Target, a Maf-like protein from Bacillota: MKNIVISGSMQFLEDMKKYSTPIEQKGFRAILPEEDDWDSIKPEEINAYKKMVSQRHFDAIADDNTYAILVVNNFKKGIQNYIGANTFAEIAIAFYFGKKIFLLNDFFEPYADELVAWGAIPLKKNIEKIQ

Starting minibinder: MSEFRRAIIRRLREIGPYKAYMAFLDDDDDLEDLTDEELEMLLRIAEVYQRYKESGGSADSESLLAELRRLRREFRERFGYRRRR

Computed backbone of the complex, before any changes:
């Protein structure tokens, strides 16, 4: 069973959960971002904690069992197909390790040159295109 | 951008990575995207953080840490932020 890592702004967490079901129905394991208790972290520990959380997430994308990243790039900040800096870093990791890159929607214009060159596949909400 | 906003943003950048103290900002929120109310509260949080660092583990550190945690929760609840790593 191969993994699909679901990525995007935490504003879209409910959509990420929504799309886990059809991904799992296609025989993949959906991996969602974890909600961490950042409120309790002491200021002097935040950098180490952020490093650990980033490493854990990048490792999930790079894992040998990971087939793809699914980027939930919904409307945000008045812009369609929004991809933030943390999400774009995750796409770059997926590209570097040879994983497929699915965009739930269409290309995010500011990063379109890279996304096209890296072979990202815009699903336009058609999850059935994931094969 | 008003001179007031620029002064707050400059101060936040001087104190250090504002997102680190505000573990609730989304992955690409920039200071210029925040409202005046968000910026003012973020500055208050950053100043408590600065005092916490300066307290060096003294008796004041525990009360400053408690205040910092309270303000971070209040910010998240008041403005609806959820942080992405």
């Amino acid at each position: 069973m191969k993994n699909i890592v679901i990525s995007g702004s935490m504003q879209f967490l409910e959509d990420m959960k929504k799309y886990s079901t059809p991904i799992e129905q296609k025989g993949f394991r959906a991996i969602l971002p974890e909600e961490d208790d950042w409120d309790s972290i002491k200021p002097e520990e935040i950098n180490a904690y952020k490093k650990m959380v980033s490493q854990r997430h990048f490792d999930a994308i790079a894992d040998d069992n990971t087939y793809a990243i699914l980027v939930v790039n919904n409307f945000k900040k008045g812009i369609q197909n929004y991809i933030g800096a943390n999400t774009f870093a995750e796409i770059a990791i997926a590209f570097y390790f040879g994983k497929k890159i699915f965009l739930l929607n269409d290309f995010f214009e500011p990063y379109a040159d890279e996304l096209v060159a890296w072979g990202a596949i815009p699903l336009k909400k058609n999850i059935e295109k994931i094969q | 951008m008003s001179e007031f906003r620029r002064a707050i943003i400059r101060r936040l950048r001087e104190i250090g990575p504002y997102k680190a103290y505000m573990a609730f900002l989304d992955d690409d929120d920039d200071l210029e995207d925040l409202t005046d109310e968000e910026l003012e509260m973020l500055l208050r949080i950053a100043e408590v953080y600065q005092r916490y660092k300066e307290s060096g583990g003294s008796a004041d550190s525990e009360s400053l840490l408690a205040e910092l945690r309270r303000l971070r929760r209040e910010f998240r609840e008041r403005f609806g932020y959820r942080r992405r790593r």

Every structure and outcome described here was computed, and none has been confirmed by experiment.

## Variant 1: L65F

The edit L65F, in the binder's third helix, improved predicted binding over the starting design. Leucine had packed only against target K42, whereas phenylalanine lay along S40, I41, K42 and P43, where a target loop runs into a helix. The broad ring probably covered this stretch more completely. Nearby, binder R69 exchanged a hydrogen bond to the target S40 backbone for packing against D39. This variant became the reference, the best design so far and the basis for further edits.

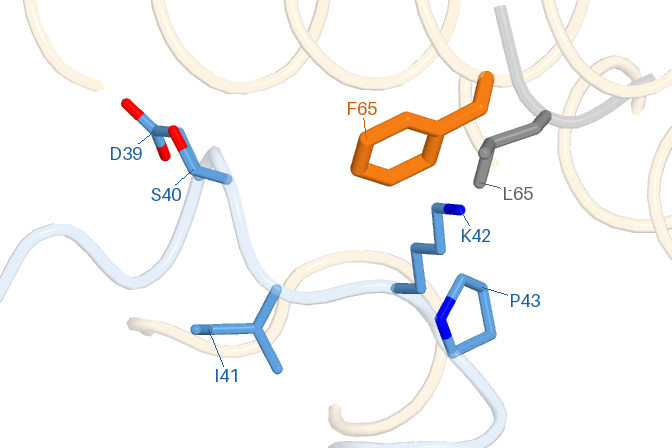
L65F beside target D39 to P43, with the old side chain in gray, the new one in orange and target residues in blue. The close-ups each come from a single predicted structure, whose polar contacts are dashed; the discussion ignores those that don't recur across predictions.

## Variant 2: F65K/R72Q

With F65K/R72Q, both in helix 3, predicted affinity was far lower. Binder F65 had covered target S40 to P43, while R72 had packed on target D39 and hydrogen-bonded to the backbones of D39 and I41. Neither replacement held a steady contact. The binder shifted, its D28 finding new hydrogen bonds as its A23 and Y49 left target W38 and P43. Removing neighboring anchors together likely loosened the helix's hold, though their effects could not be separated. Both edits were dropped.

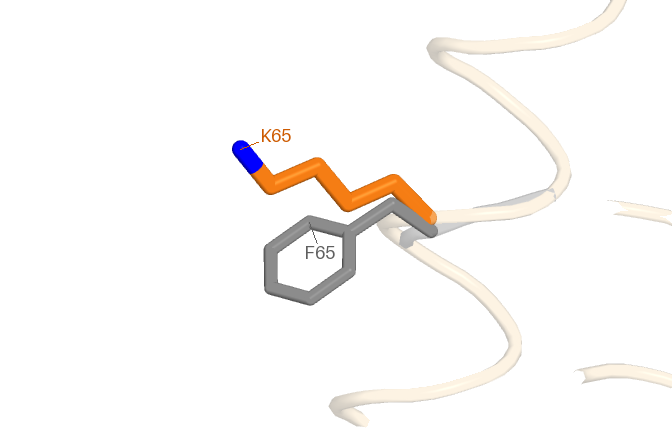
F65K, with the old binder laid onto the new pose and no target residue near enough to draw.

## Variant 3: A23P/D26E

A23P/D26E, in the loop before the binder's second helix, outperformed the reference in silico. Proline kept alanine's packing on target W38 and I46 and may have stiffened the loop. At binder position 26, aspartate had formed a hydrogen bond with target S9 and a salt bridge with K76. Glutamate, one methylene longer, gave up that bridge in this model but kept the hydrogen bond, packed on S9 and reached the backbone of M10. Either edit could have supplied the gain, and both entered the reference.

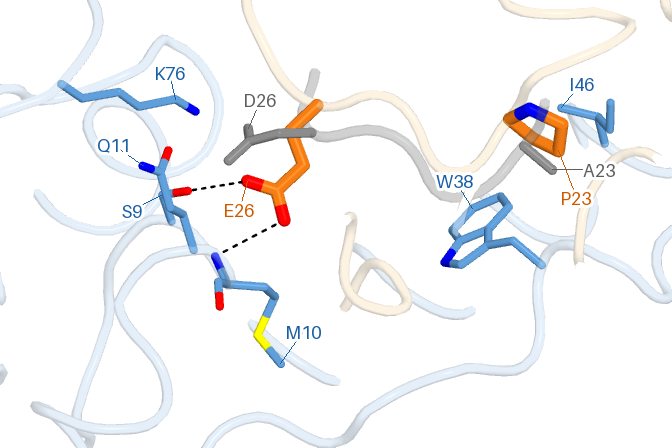
A23P and D26E with target S9, M10, Q11, W38, I46 and K76.

## Variant 4: F65E

F65E in helix 3 made predicted binding much weaker. Of the target stretch from S40 to P43 that the ring had covered, glutamate touched only K42, and binder Y52 and R72 lost their packing on target E44 and D39. An acid beside a lysine might look attractive, but no salt bridge appeared. The site seemed to reward nonpolar surface more than complementary charge, and F65 stayed.

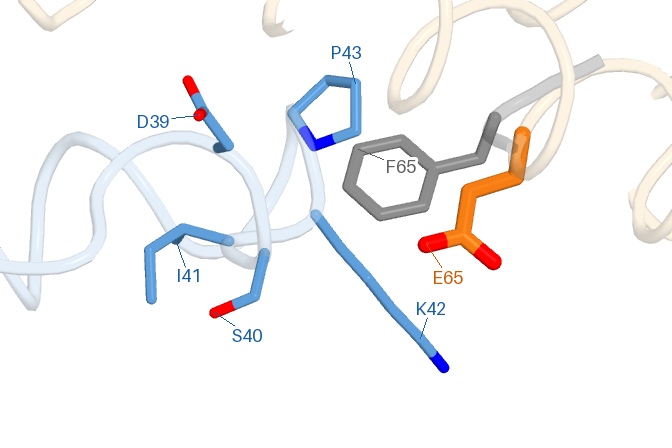
F65E beside target D39, S40, I41, K42 and P43.

## Variant 5: E26D/F65L

E26D/F65L restored two starting residues and greatly reduced predicted binding. In the binder loop, aspartate regained the salt bridge to target K76 and still hydrogen-bonded to S9, but lost the packing on S9 and the bond to the M10 backbone. In helix 3, leucine again reached only target K42. Both side chains were smaller than those they replaced, and the retained P23 did not make up for them. The reference was kept.

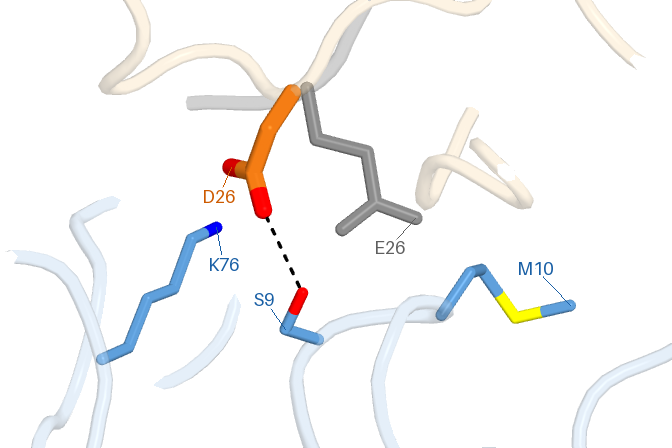
E26D with target S9, M10 and K76.

## Variant 6: R69T

Predicted binding was essentially unchanged by R69T in helix 3. Arginine had packed on target D39 and S40, and threonine kept only S40. Binder R73, one turn along, took up packing on D39 and formed a salt bridge with target D37. This compensation may explain why a short side chain was tolerated. The edit was not carried forward.

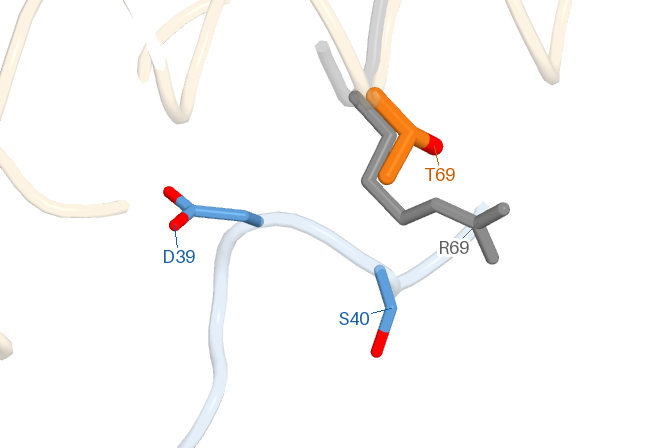
R69T beside target D39 and S40.

## Variant 7: F65L

On its own, F65L underperformed the reference in silico. Packing in this part of helix 3 shrank from target S40 through P43 to K42 alone, and binder R69 and R76 stopped packing on target D39. This mirrored variant 1 and supported a preference for the ring. The loss was smaller than with E26D/F65L, suggesting that glutamate at binder position 26 also contributed. F65 was retained.

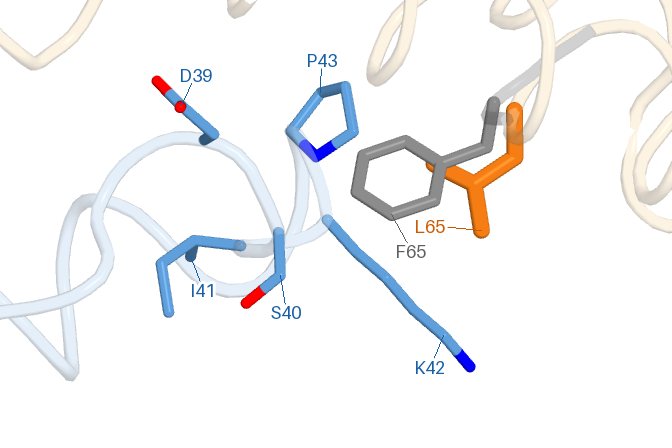
F65L beside target D39 to P43.

## Variant 8: R73K

The helix 3 edit R73K left predicted affinity about the same. Arginine had only grazed target D39, and lysine did likewise while preserving the positive charge. At the rim of the interface, the shape of the charged group apparently mattered little. The reference kept R73.

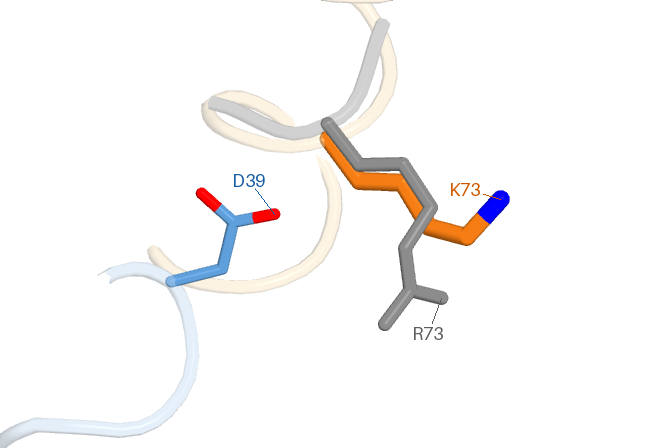
R73K near target D39.

## Variant 9: E26Y/R85K

Predicted affinity was lower for E26Y/R85K, which altered the binder loop and the last residue of its tail. Tyrosine packed on target M10 and Q11 but lost glutamate's hydrogen bonds to S9 and the M10 backbone. Binder R85 had packed on target M10, P33 and H57, hydrogen-bonded to T87 and the G8 backbone, and formed a salt bridge with E90. Lysine merely brushed target N86. Arginine's flat guanidinium group can bond in several directions at once, which lysine's amine may have been unable to reproduce. Either edit could have caused the decline, and neither was kept.

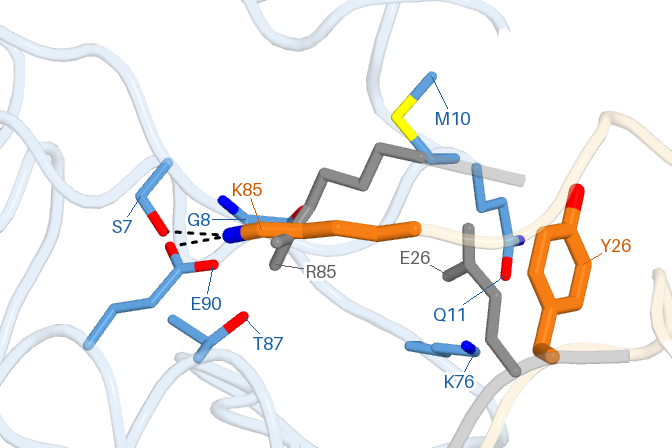
E26Y and R85K with target S7, G8, M10, Q11, K76, T87 and E90.

## Variant 10: R72K

R72K in helix 3 weakened predicted binding. Lysine still packed on target D39 but lacked arginine's hydrogen bonds to the D39 and I41 backbones. Since the charge was preserved, the loss pointed to arginine's reach and its arrangement of hydrogen-bond donors. The same substitution had been harmless at binder position 73, where no such bonds were at stake. R72 stayed.

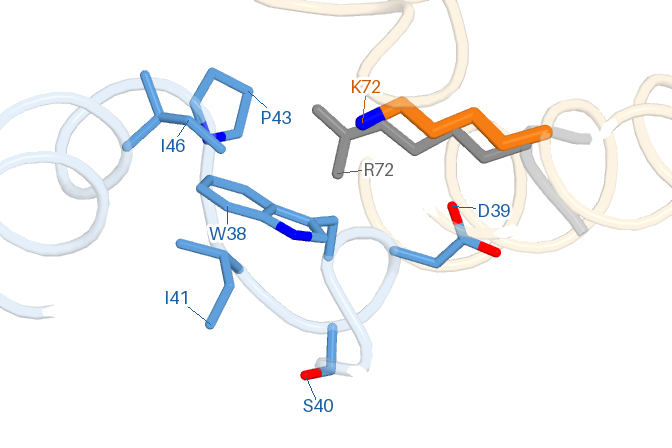
R72K beside target W38 to I41, P43 and I46.

## Variant 11: K19H/Y49W

K19H/Y49W, in the binder loop and helix 2 respectively, gave lower predicted affinity. Position 19 remained marginal, its faint contact moving from target I46 to K50. Tryptophan packed on target P43 just as tyrosine had, so the larger ring found no new partner. Farther away, binder R84 lost its backbone hydrogen bond to target D36, while binder R83 gained a bond to that backbone. The contacts did not clearly explain the decline, and both edits were discarded.

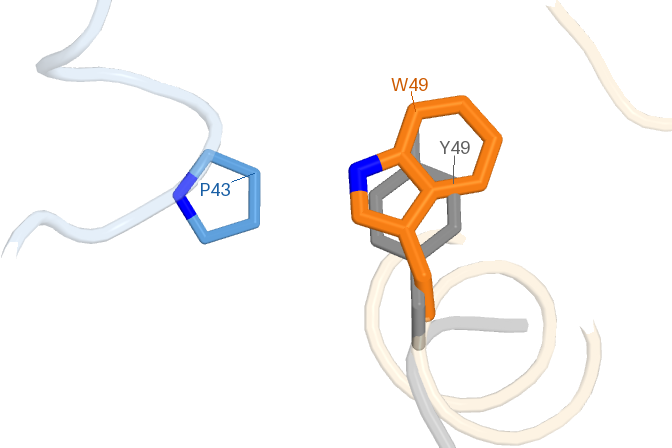
Y49W against target P43.

## Variant 12: R84L

Predicted binding was reduced by R84L in the binder's tail. Leucine preserved the main-chain hydrogen bonds to target D36 and W38, as well as the packing on W38. It also removed a positive charge close to target K50, which might have been expected to help. The contacts therefore offered no explanation for the loss, and the reference retained R84.

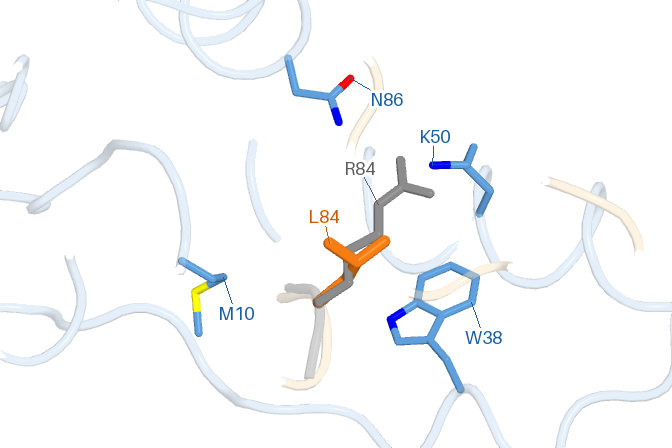
R84L with target M10, W38, K50 and N86.

## Variant 13: E26L

The loop edit E26L underperformed in silico. Leucine packed on target Q11 but had no side-chain oxygen to replace glutamate's hydrogen bonds to S9 and the M10 backbone. Alongside the aspartate and tyrosine variants, this suggested that the site needed both a hydrogen-bond acceptor and the right length to place it. E26 was kept.

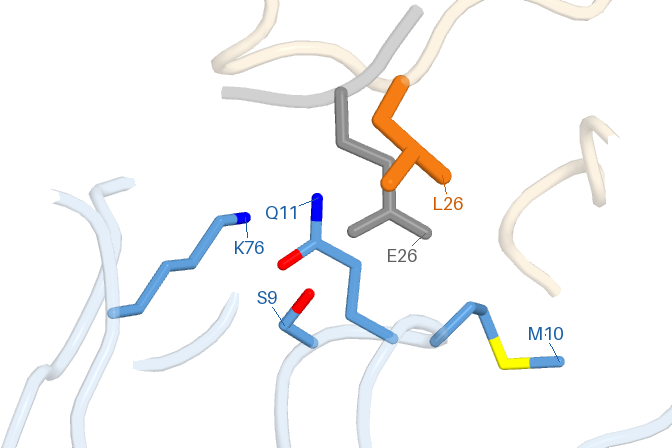
E26L with target S9, M10, Q11 and K76.

## Variant 14: F65I/R76L

For F65I/R76L, both in helix 3, predicted binding was far weaker. Isoleucine packed on target K42 and P43 but missed S40 and I41. Leucine at binder position 76 still packed on target D39 but could not form arginine's salt bridge. New packing by binder F24 on target W38 and D39 did not compensate. The result fitted the preference for a ring at position 65, although the lost salt bridge may have contributed too. Neither edit was adopted.

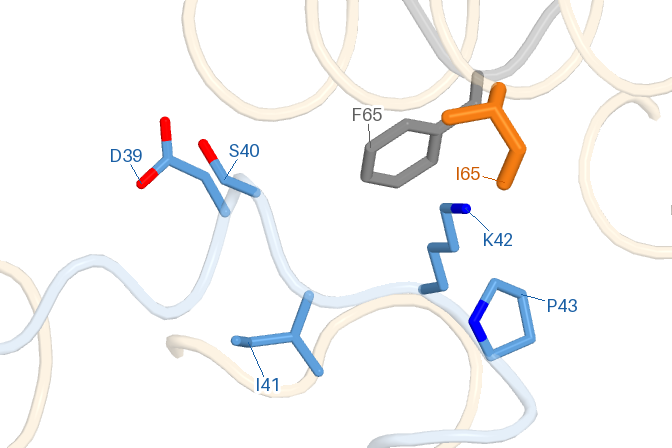
F65I beside target D39 to P43.

## Variant 15: D28N/R84M

D28N/R84M, in the binder loop and tail, lowered predicted affinity. Binder D28 had hydrogen-bonded to target Y82 and, through its backbone, to K77, whereas asparagine made no lasting contact. Methionine lost R84's main-chain bonds to target D36 and W38 and its packing on W38, only skimming the surface. Neighboring binder R83 also came away from target E35 to D37. Both regions appeared to loosen, so the decline could not be assigned to either edit. The reference stood.

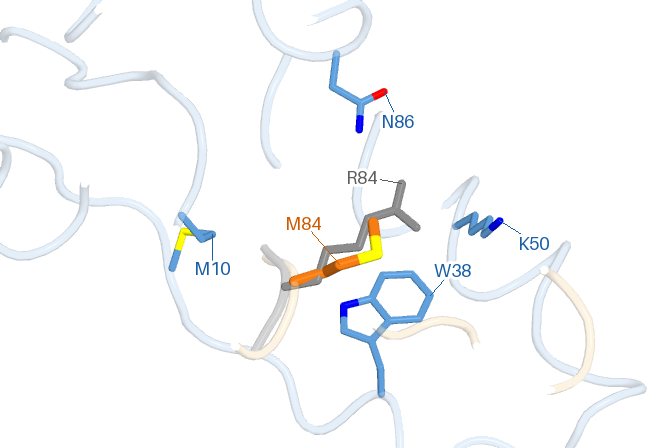
R84M with target M10, W38, K50 and N86.

## Variant 16: R82P

Predicted affinity was higher with R82P in the binder's tail. Arginine had packed on target M10 and L13 and formed a salt bridge with E14. Proline gave up L13 and E14, packing on M10 and Q11 instead, and the main-chain hydrogen bond to target W38 passed from binder R84 to R85. Proline restricts backbone rotation, so it may have held the tail in a favorable shape, outweighing the lost salt bridge. R82P joined the reference.

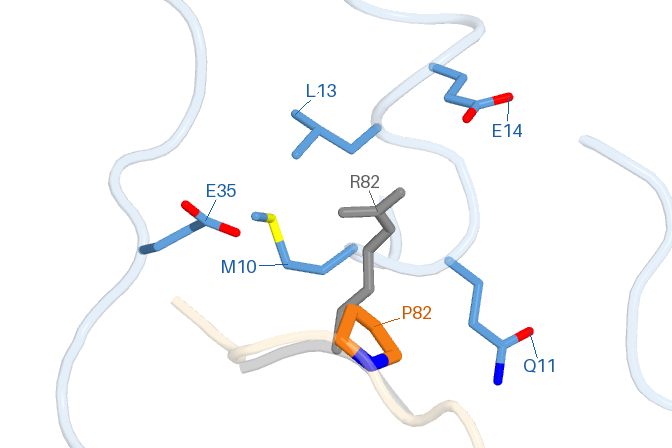
R82P with target M10, Q11, L13, E14 and E35.

## Variant 17: A20K

A20K in the binder loop made no appreciable difference to predicted binding. Alanine had made only glancing contact with target P43 and I46. Lysine hydrogen-bonded to target N47, and binder D27 gained contacts with target A85 and N86. Such polar contacts may have done little more than replace bonds to water. The edit was not retained.

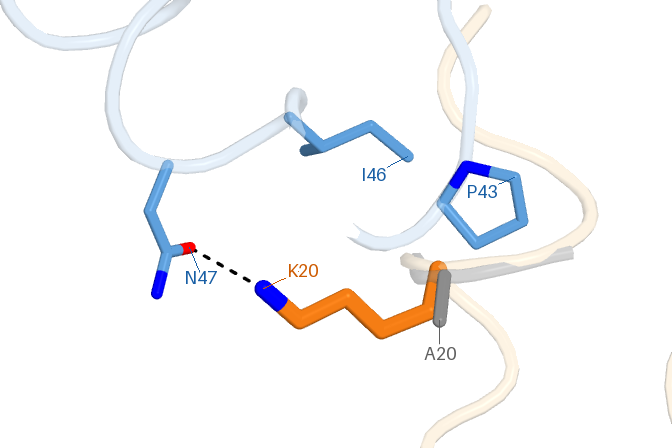
A20K near target P43, I46 and N47.

## Variant 18: E77R

The charge reversal E77R in helix 3 left predicted binding essentially unchanged. Neither side chain touched the target consistently. Binder R73, a turn away, gained contacts with target D37, D39 and S40, but these brought no evident benefit. The reference kept E77.

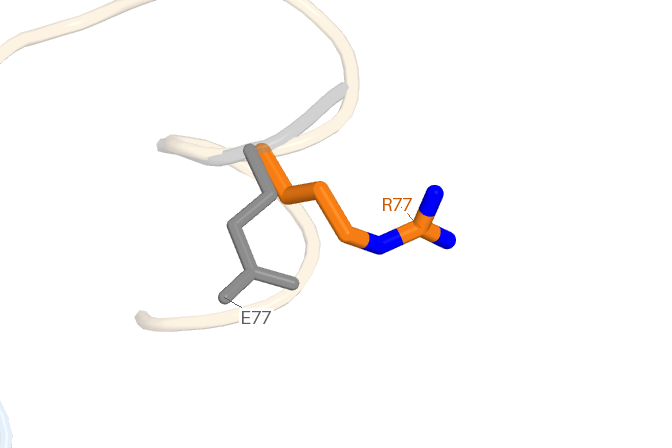
E77R, with no target residue near enough to draw.

## Variant 19: S55A

With S55A in helix 2, predicted affinity stayed about level. Neither serine nor alanine had a steady target contact, which probably explained the tolerance. Binder R85 lost its hydrogen bond to target H57 without an evident penalty. The edit was not carried forward.

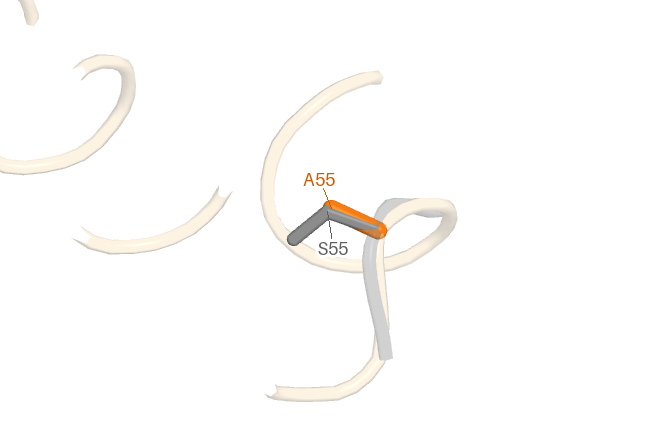
S55A, with no target residue close enough to show.

## The final design

The best design overall was variant 16, carrying A23P/D26E/L65F/R82P. It far outperformed the starting design in silico, and its interface was predicted with confidence.

Final sequence: MSEFRRAIIRRLREIGPYKAYMPFLEDDDDLEDLTDEELEMLLRIAEVYQRYKESGGSADSESLFAELRRLRREFRERFGYPRRR

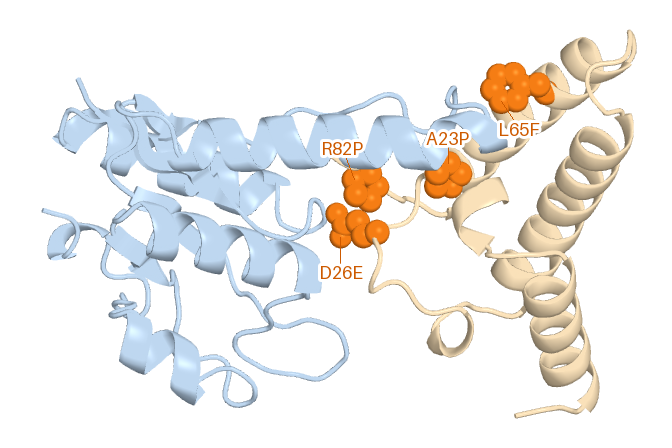
The final complex, with the target in pale blue, the binder in pale orange and the side chains that differ from the start as orange spheres.

## What the target wanted from a binder

Along target D39 to P43, the predictions favored broad packing combined with hydrogen bonds to the backbone. Binder position 65 did best with phenylalanine, and every variant with an aliphatic or charged residue there fared worse. Position 72 called for arginine, as lysine's charge alone did not suffice. Binder Y49, Y52 and L68 completed the packing around target P43, and R76 formed a salt bridge with D39, though none was tested alone.

In the binder loop, the predictions favored glutamate at 26, long and polar enough to bond with target S9 and the M10 backbone. Binder P23 packed on target W38 and I46, and acidic D28 engaged K76, K77 and Y82, but their individual contributions remained uncertain. In the tail, the preference was for proline at 82 against target M10 and Q11, and for arginine at 84 beside W38. Binder R85, spanning target G8, H57 and E90, also looked worth preserving, although it was changed only in a pair.

Single edits at binder positions 20, 55, 69, 73 and 77 made little difference, even when they added polar contacts. The predictions argued against shrinking or charging F65, replacing E26 or R84 with nonpolar side chains, and substituting lysine for an arginine that hydrogen-bonded to the target backbone.